# Fitting a nanobody to a YCII-related domain

A binder that covers hydrophobic side chains must also accommodate the charged groups beside them, which are costly to strip of water. The site considered here, on a YCII-related domain-containing protein from Actinomycetota, poses this problem across helices and strands that mix aromatic, aliphatic and acidic residues. All structures and binding outcomes below are computational estimates, and none has been measured.

Target sequence: MKYLVLLIGDGELPNWNTMTPDEQAAVMQQFEQFDAACRERDGVKIEAGEALSGPSTTTTLRTRGGKLSVTEGPYAEVIEGLGGFYLVESPDLDTLLELLAILPAYDMQIQPAVDPYE

Starting nanobody: EVQLVESGGGLVQPGGSLRLSCAASDYTFSSYIMGWYRQAPGKGREFVAAISSDGITAYADSVKGRFTISRDNSKNTVYLQMNSLRAEDTAVYYCAAWYGFLPVNRYWGQGTQVTVSS

Folding the sequences together gives this model.
Amino acid sequence: MKYLVLLIGDGELPNWNTMTPDEQAAVMQQFEQFDAACRERDGVKIEAGEALSGPSTTTTLRTRGGKLSVTEGPYAEVIEGLGGFYLVESPDLDTLLELLAILPAYDMQIQPAVDPYE
Amino acid sequence: EVQLVESGGGLVQPGGSLRLSCAASDYTFSSYIMGWYRQAPGKGREFVAAISSDGITAYADSVKGRFTISRDNSKNTVYLQMNSLRAEDTAVYYCAAWYGFLPVNRYWGQGTQVTVSS
């Protein structure tokens, strides 16, 4: 099953500008360790992932009664902290949670995806 | 599409040194994170080292203190200086490049063989 994993922090992911070089290197290593652990685990595959820019760069498009509106900023308060995502195939949620513990201690929202062609 | 060409592999004695180079064909090289991976016979491809676009480095624990990654953006080239080589360092070494912080959707080189043997 595929899962969307949202990485929620206090702004941009990684929060590079507030880190020392040693902290930055440690974060890089944790993401590499997560990738390696996923590749070694049967039934697990990272399908996609990106680090996202901060909330000040977001745009929200809404439609109400067929009328479009465009506003600056995130759709909801929780999206303000969205700094990145993965799309991960895993045999189950427990396997995925075990692997996600390798990453830096972000808050994460994990949601199963549907494939309408399966 | 980025093309990556590794060079500098060869046969070396234990305790010896070797320097790998990886030339990139893409003039957007300065924006990529560059890395080195290796694959020993019968094993999966493992992370060795990475360097961010602004020069932050990360290393696998097995190579820390012995290997040094560096980049020259004017030559579109990343280097791996390998010192104090051991038999367990024998592998095909691959250069990789990716855009963004997360190590997904990598471009790969063809690899260069490093053999550490008496």
């Amino acid at each position: 099953m595929k899962y969307l994993v949202l990485l929620i922090g206090d702004g941009e992911l990684p929060n590079w500008n507030t880190m020392t070089p040693d902290e930055q290197a440690a974060v890089m290593q944790q993401f590499e360790q997560f990738d390696a652990a996923c590749r070694e685990r049967d039934g697990v595959k990272i399908e996609a992932g990106e680090a996202l820019s901060g909330p000040s760069t977001t745009t929200t498009l809404r439609t109400r009664g067929g009328k479009l509106s465009v506003t600056e900023g995130p759709y909801a308060e929780v999206i303000e902290g969205l700094g990145g995502f993965y799309l991960v195939e895993s045999p189950d949620l427990d396997t995925l949670l075990e692997l996600l513990a390798i990453l830096p201690a972000y808050d994460m929202q994990i949601q199963p995806a549907v494939d309408p062609y399966e | 599409e980025v093309q990556l060409v590794e060079s500098g592999g060869g046969l070396v004695q234990p305790g010896g040194s070797l320097r790998l180079s990886c030339a990139a064909s893409d003039y957007t090289f300065s924006s990529y994170i560059m890395g080195w991976y290796r694959q020993a016979p019968g094993k999966g491809r493992e992370f060795v080292a990475a360097i961010s676009s602004d020069g932050i480095t990360a290393y696998a624990d097995s190579v820390k203190g012995r290997f040094t990654i560096s980049r020259d953006n004017s030559k579109n080239t990343v280097y791996l200086q390998m010192n104090s080589l051991r038999a367990e360092d024998t592998a095909v070494y691959y250069c990789a490049a990716w855009y963004g912080f997360l190590p997904v959707n990598r471009y790969w080189g063809q690899g260069t063989q490093v053999t550490v043997s008496s």

Numbering is sequential along each chain rather than following an antibody scheme. In the starting model, the binder's CDR2 lies against the target's helical stretch from Pro21 to Met28, while CDR3 reaches target Trp16, Phe31 and the strand residues Gly49, Glu50 and Tyr86. Each step edits the baseline, the best design so far.

## Step 1: Ala50Asp

It would seem that Ala50Asp leaves predicted affinity lower. The CDR2 alanine only grazes target Met28, and with aspartate the binder has no reliable placement. A carboxylate may be hard to accommodate beside that nonpolar side chain, so alanine stays.

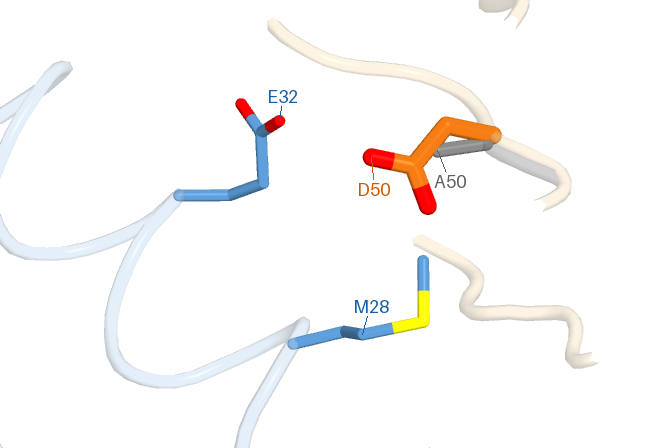
Ala50Asp near target Met28 and Glu32, with the variant laid onto the earlier pose, the old side chain gray, the new one orange and target residues blue. Here and below, any dashes link polar atoms that lie close in one sampled model; the description keeps to bonds found in a majority of the models.

## Step 2: Ile56Lys and Leu102Asp

Ile56Lys and Leu102Asp together yield a looser binder in the prediction. Ile56 in CDR2 rests on target Pro21, Gln24, Ala25 and Met28, and Leu102 in CDR3 on target Phe31, Gly49, Glu50 and Tyr86. The variant's position is uncertain. Both edits put charge into hydrophobic contacts, so either could be responsible.

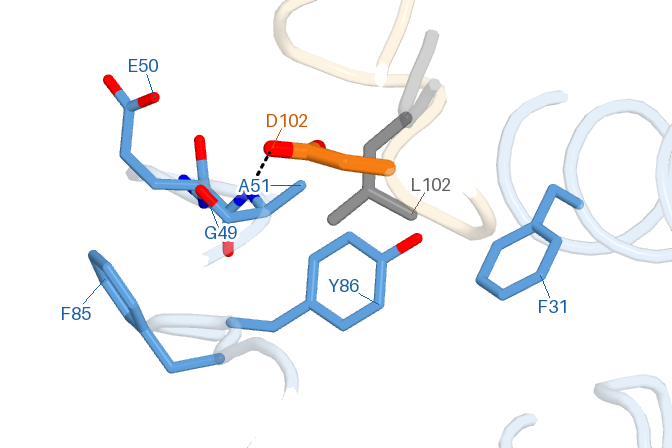
Leu102Asp with target Phe31, Gly49, Glu50, Ala51, Phe85 and Tyr86.

## Step 3: Asp54Arg

The Asp54Arg variant is compared with the baseline, and its predicted binding is worse. This CDR2 aspartate merely brushes target Trp16, and the arginine variant gives no dependable complex. So slight a contact does not explain the loss.

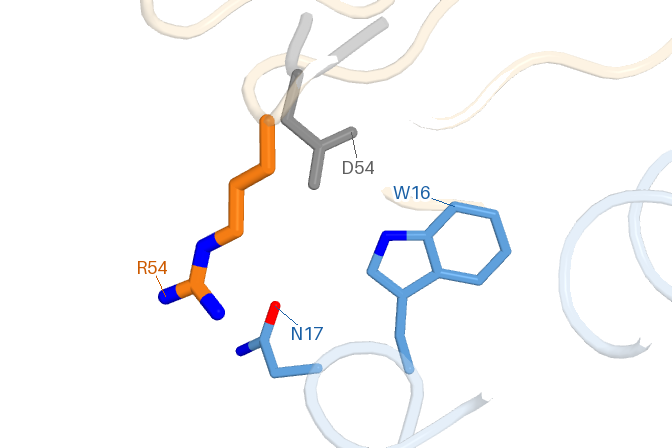
Asp54Arg beside target Trp16 and Asn17.

## Step 4: Thr57Tyr

The Thr57Tyr edit is expected to hurt binding. Thr57, in CDR2, makes only marginal contact with target Ala25, and the tyrosine variant cannot be placed reliably. The contacts offer no cause, and the starting design remains the baseline.

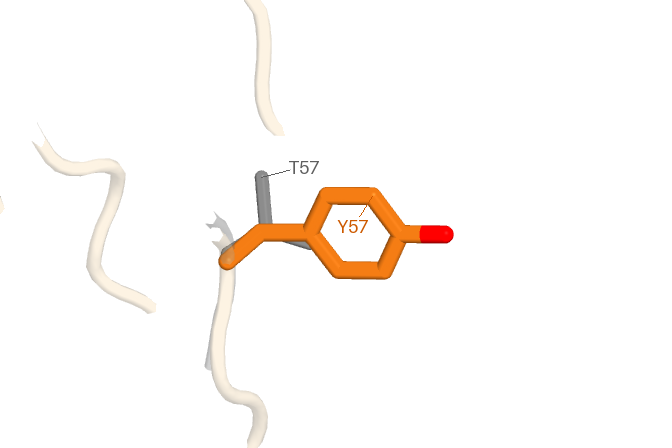
Thr57Tyr, with no target residue close enough to be drawn.

## Step 5: Ile33Phe

Ile33Phe makes the nanobody bind far better in the model. The CDR1 isoleucine has no stable contact, whereas phenylalanine lies against target Trp16 and Met28. The ring probably spans a gap to these residues, and both indole and thioether are good partners for an aromatic side chain.

Elsewhere, binder Tyr37 gains packing on target Glu32, binder Val104 reaches target Tyr86, and binder Asn105 hydrogen-bonds to the backbone of target Gly49. Binder Phe101 and Leu102 release target Val27 and Gly49, respectively. This variant becomes the baseline.

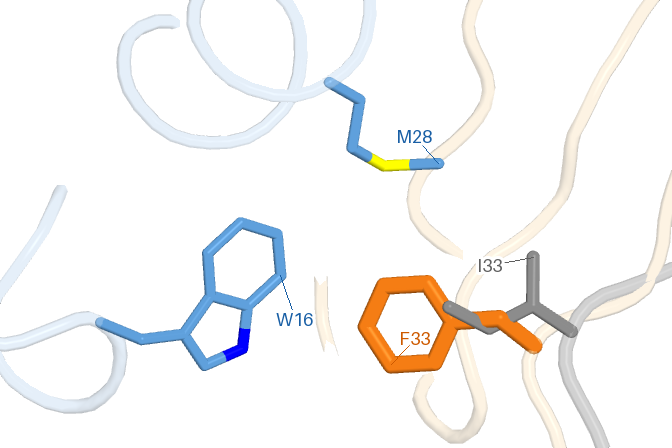
Ile33Phe with target Trp16 and Met28.

## Step 6: Ser52Leu and Ile56Val

It would seem that Ser52Leu with Ile56Val leaves computed affinity much lower. In CDR2, Leu52 adds target Trp16 to the serine's contact with Met28, while Val56 keeps target Pro21 and Gln24 but loses Ala25 and Met28. Binder Trp98 also meets target Met28. Crowding near binder Phe33 or poorer coverage of the helix could account for the drop, and both edits are discarded.

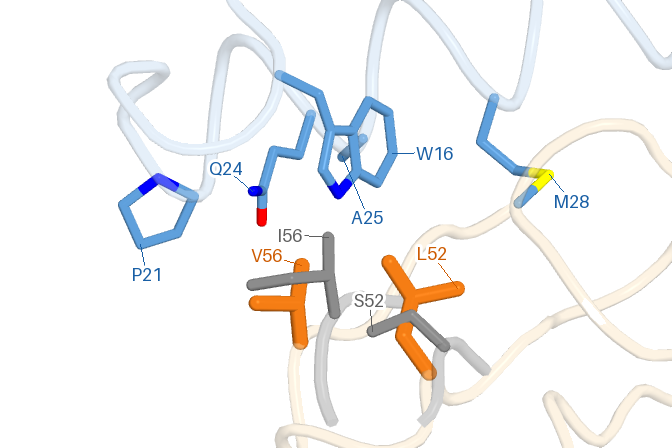
Ile56Val and Ser52Leu with target Trp16, Pro21, Gln24, Ala25 and Met28.

## Step 7: Ile56Thr

Ile56Thr yields a binder predicted to be about equivalent to the baseline. Threonine retains target Pro21, Gln24 and Ala25, loses Met28 and forms a hydrogen bond to Gln24, while binder Ala58 picks up target Ala25. These gains may offset the smaller nonpolar surface. With no net advantage, isoleucine stays.

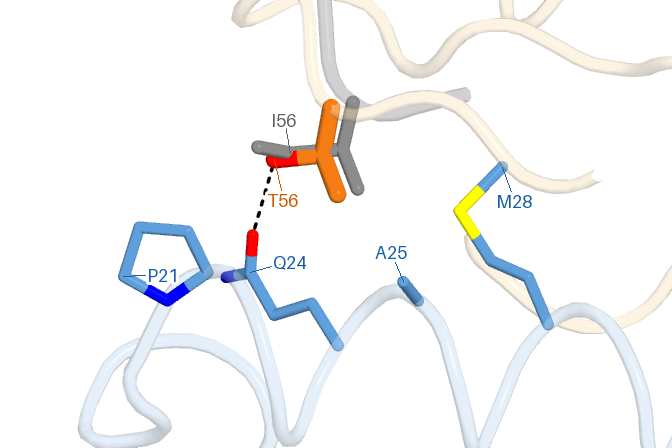
Ile56Thr with target Pro21, Gln24, Ala25 and Met28.

## Step 8: Ala58Gly and Val104Gly

The variant carrying Ala58Gly and Val104Gly is judged far worse in predicted binding. Ala58 in CDR2 touches target Met28 and Gln29, and Val104 in CDR3 touches target Gly49 and Tyr86. With glycines, no convincing complex emerges. Each edit removes packing surface and frees the backbone, and their effects cannot be separated.

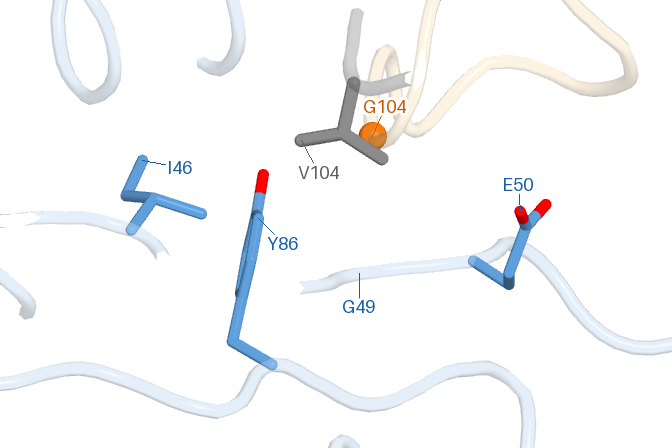
Val104Gly with target Ile46, Gly49, Glu50 and Tyr86.

## Step 9: Phe101Pro

The Phe101Pro edit is computed to be roughly neutral for binding. At this CDR3 position, proline keeps target Trp16 and Ala51 but gives up Phe31. An aromatic ring therefore appears dispensable here, although the baseline keeps phenylalanine.

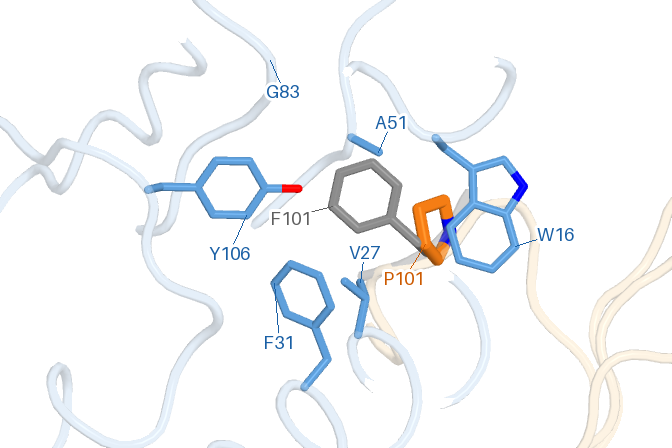
Phe101Pro with target Trp16, Val27, Phe31, Ala51, Gly83 and Tyr106.

## Step 10: Pro103Lys and Asn105His

Pro103Lys with Asn105His makes the nanobody bind worse in the model. In CDR3, Lys103 trades proline's packing on target Phe31 and Glu32 for a salt bridge to Glu50. His105 loses asparagine's hydrogen bonds to target Glu50 and the Gly49 backbone, and binder Tyr37 stops packing on target Glu32. The new ion pair apparently cannot repay these losses, so neither edit is kept.

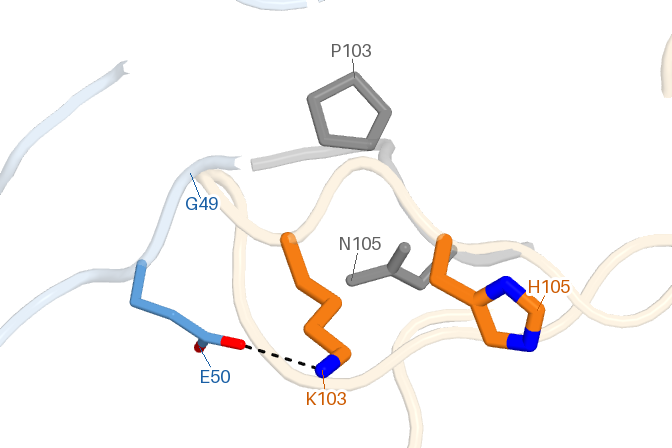
Pro103Lys and Asn105His with target Gly49 and Glu50, the old binder laid onto the new pose.

## Step 11: Phe101Ile

It would seem that Phe101Ile leaves predicted affinity about where it was. Isoleucine keeps target Trp16 and Phe31 and exchanges Ala51 for Val27 and Met28, while binder Leu102 regains target Gly49. As with proline, a different nonpolar shape seems to serve equally well, and the baseline is unchanged.

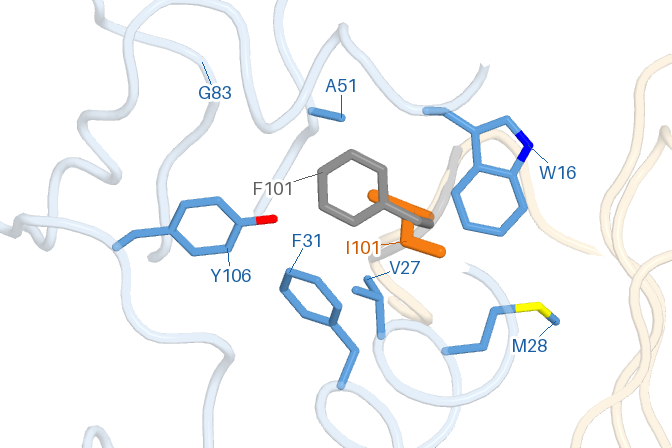
Phe101Ile with target Trp16, Val27, Met28, Phe31, Ala51, Gly83 and Tyr106.

## Step 12: Ala58Pro and Phe101Trp

Ala58Pro and Phe101Trp together yield a looser modelled binder. Pro58 keeps target Met28 and swaps Gln29 for Ala25. Trp101 adds target Tyr106 to the phenylalanine's contacts, and binder Leu102 again reaches target Gly49. The contacts do not explain the decline, though either a constrained CDR2 backbone or an oversized ring might. Both edits are dropped.

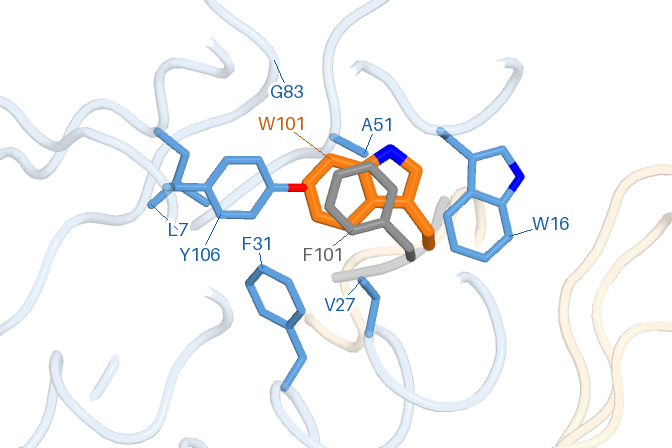
Phe101Trp with target Leu7, Trp16, Val27, Phe31, Ala51, Gly83 and Tyr106.

## Step 13: Leu102Trp

The Leu102Trp variant is judged worse than the baseline in computed binding. Leucine here contacts target Leu7, Phe31, Glu50, Ala51 and Tyr86. Tryptophan keeps these and adds Gly84 and Phe85, while binder Phe101 regains target Val27. Wider contact need not mean better fit, and the indole may be too bulky to sit comfortably against the strands. Leucine stays.

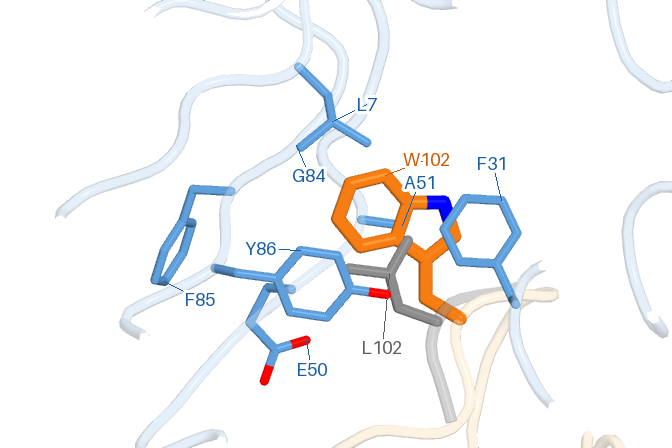
Leu102Trp with target Leu7, Phe31, Glu50, Ala51, Gly84, Phe85 and Tyr86.

## Step 14: Thr57Pro and Leu102Ile

The combination of Thr57Pro and Leu102Ile is predicted to help binding. Pro57, like threonine, only skims target Ala25. Ile102 loses target Leu7 but retains Phe31, Glu50, Ala51 and Tyr86. In CDR2, Ala58 gains target Ala25 and Ile56 loses target Met28.

These small shifts give no clear explanation. Proline may steady CDR2, or isoleucine's branched shape may suit the strands, but neither edit is tested alone. Both enter the baseline.

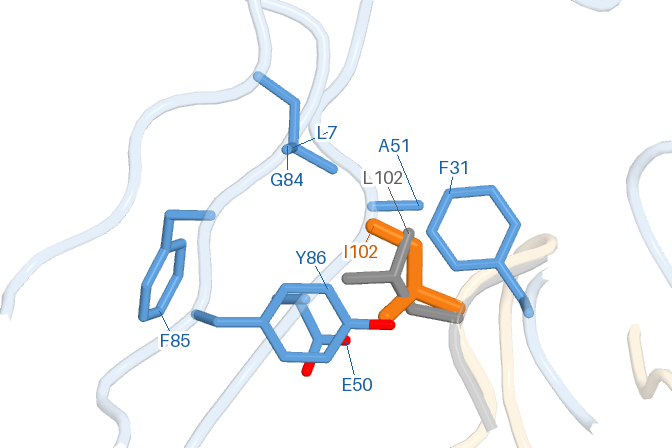
Leu102Ile with target Leu7, Phe31, Glu50, Ala51, Gly84, Phe85 and Tyr86.

## Step 15: Tyr59Gln and Val104Thr

Tyr59Gln with Val104Thr makes the nanobody bind far worse in the prediction. CDR2 position 59 loses its backbone hydrogen bond to target Gln29 and only grazes Ala25. Thr104 keeps target Gly49 and Tyr86 and hydrogen-bonds to the Glu50 backbone, but gives up valine's packing on Ile46 and Ala48.

The whole binder shifts. Its framework Arg45 gains salt bridges to target Glu32 and Asp35, while its Phe33 leaves target Met28, and its Tyr37 and Phe47 lose a hydrogen bond and packing, respectively, with target Glu32. The new polar contacts seem a poor exchange, and the baseline stands.

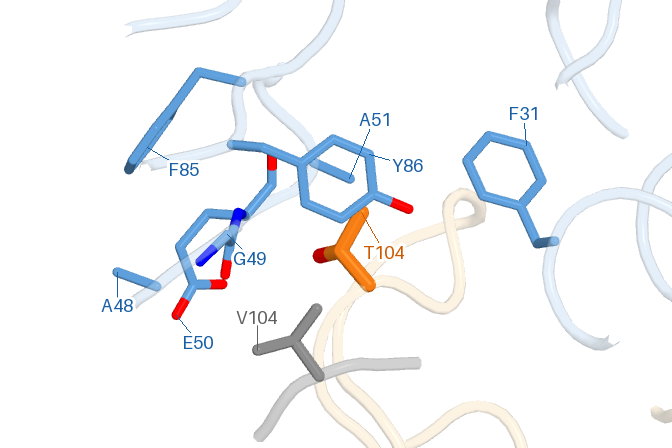
Val104Thr with target Phe31, Ala48, Gly49, Glu50, Ala51, Phe85 and Tyr86.

## Step 16: Phe101Asp and Pro103Arg

It would seem that Phe101Asp with Pro103Arg leaves predicted affinity much lower. Both original CDR3 residues pack against target Phe31, with Phe101 also meeting Trp16 and Ala51, and Pro103 meeting Glu32. The variant has no trustworthy orientation, plausibly because charged groups now face a largely nonpolar patch.

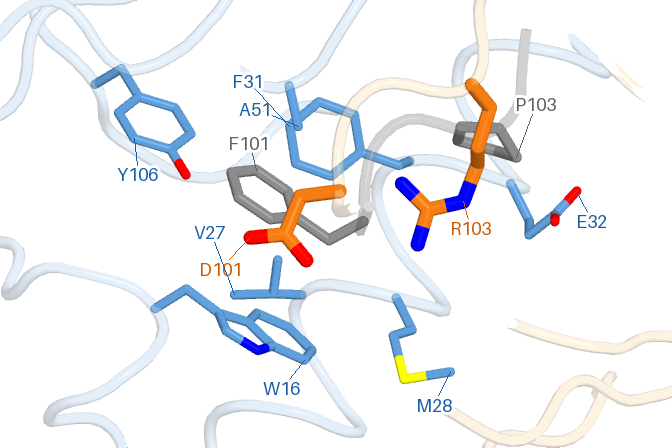
Phe101Asp and Pro103Arg, laid onto the earlier pose, with target Trp16, Val27, Met28, Phe31, Glu32, Ala51 and Tyr106.

## Step 17: Phe33Ile and Val104Ala

Phe33Ile and Val104Ala yield a binder expected to be much looser, with no well-defined complex. The first removes the ring from target Trp16 and Met28, and the second shortens the side chain covering target Ile46, Ala48, Gly49 and Tyr86. Given step 5, the reversion probably contributes, while the alanine's share is unknown.

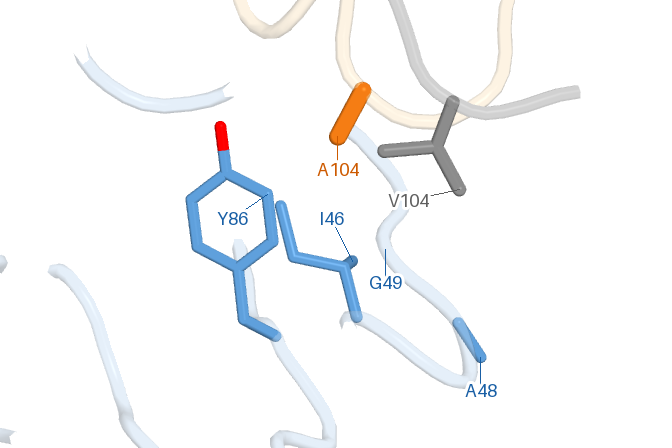
Val104Ala with target Ile46, Ala48, Gly49 and Tyr86.

## Step 18: Ala50Gln and Ile102Tyr

The variant with Ala50Gln and Ile102Tyr is judged far worse in modelled binding, and its placement is unresolved. Glutamine adds polar bulk where alanine just reaches target Met28, and tyrosine replaces a compact contact with target Phe31, Glu50, Ala51 and Tyr86. Either could overfill its space, consistent with steps 1 and 13, and neither is kept.

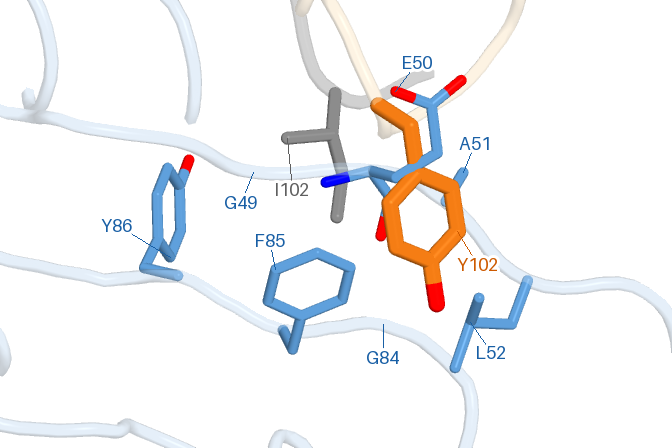
Ile102Tyr, laid onto the earlier pose, with target Gly49, Glu50, Ala51, Leu52, Gly84, Phe85 and Tyr86.

## The resulting design

The best design is that of step 14, carrying Ile33Phe, Thr57Pro and Leu102Ile. Its interface is modelled with confidence, and it is predicted to bind far better than the starting nanobody.

Final sequence: EVQLVESGGGLVQPGGSLRLSCAASDYTFSSYFMGWYRQAPGKGREFVAAISSDGIPAYADSVKGRFTISRDNSKNTVYLQMNSLRAEDTAVYYCAAWYGFIPVNRYWGQGTQVTVSS

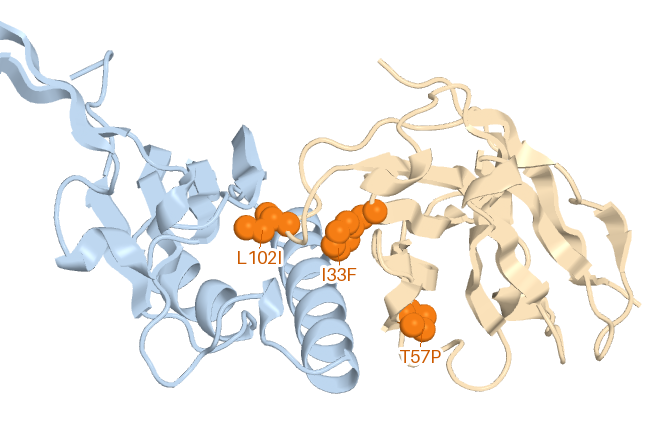
The whole final complex, with the target pale blue, the binder pale orange and side chains that differ from the start as orange spheres.

## What the target asks of a binder

The predictions most clearly favor phenylalanine at binder position 33, against target Trp16 and Met28. In CDR3 they favor nonpolar residues of moderate size: phenylalanine, isoleucine or proline at 101, an aliphatic residue at 102 and, on evidence from paired edits only, Pro103 and Val104. Together these cover target Phe31 and the neighboring strands. In CDR2, position 56 accepts isoleucine or threonine, the best design keeps small residues at 50, 52 and 58, and Pro57 is supported only alongside Ile102.

Polar contacts surround this core and are mostly untested individually. Binder Tyr37 and Arg106 engage target Glu32, with Arg106 also pairing with Asp35 despite lying near the target's like-charged Arg39. Binder Asp61, Lys64 and the Tyr59 backbone hydrogen-bond to target Gln29, and binder Asn105 to target Gly49 and Glu50.

The predictions disfavor charges in the hydrophobic contacts, large rings at 102, and variants that shrink Val104 or make it polar. They also caution against larger side chains at 50, 54 and 57, even though these positions scarcely meet the target.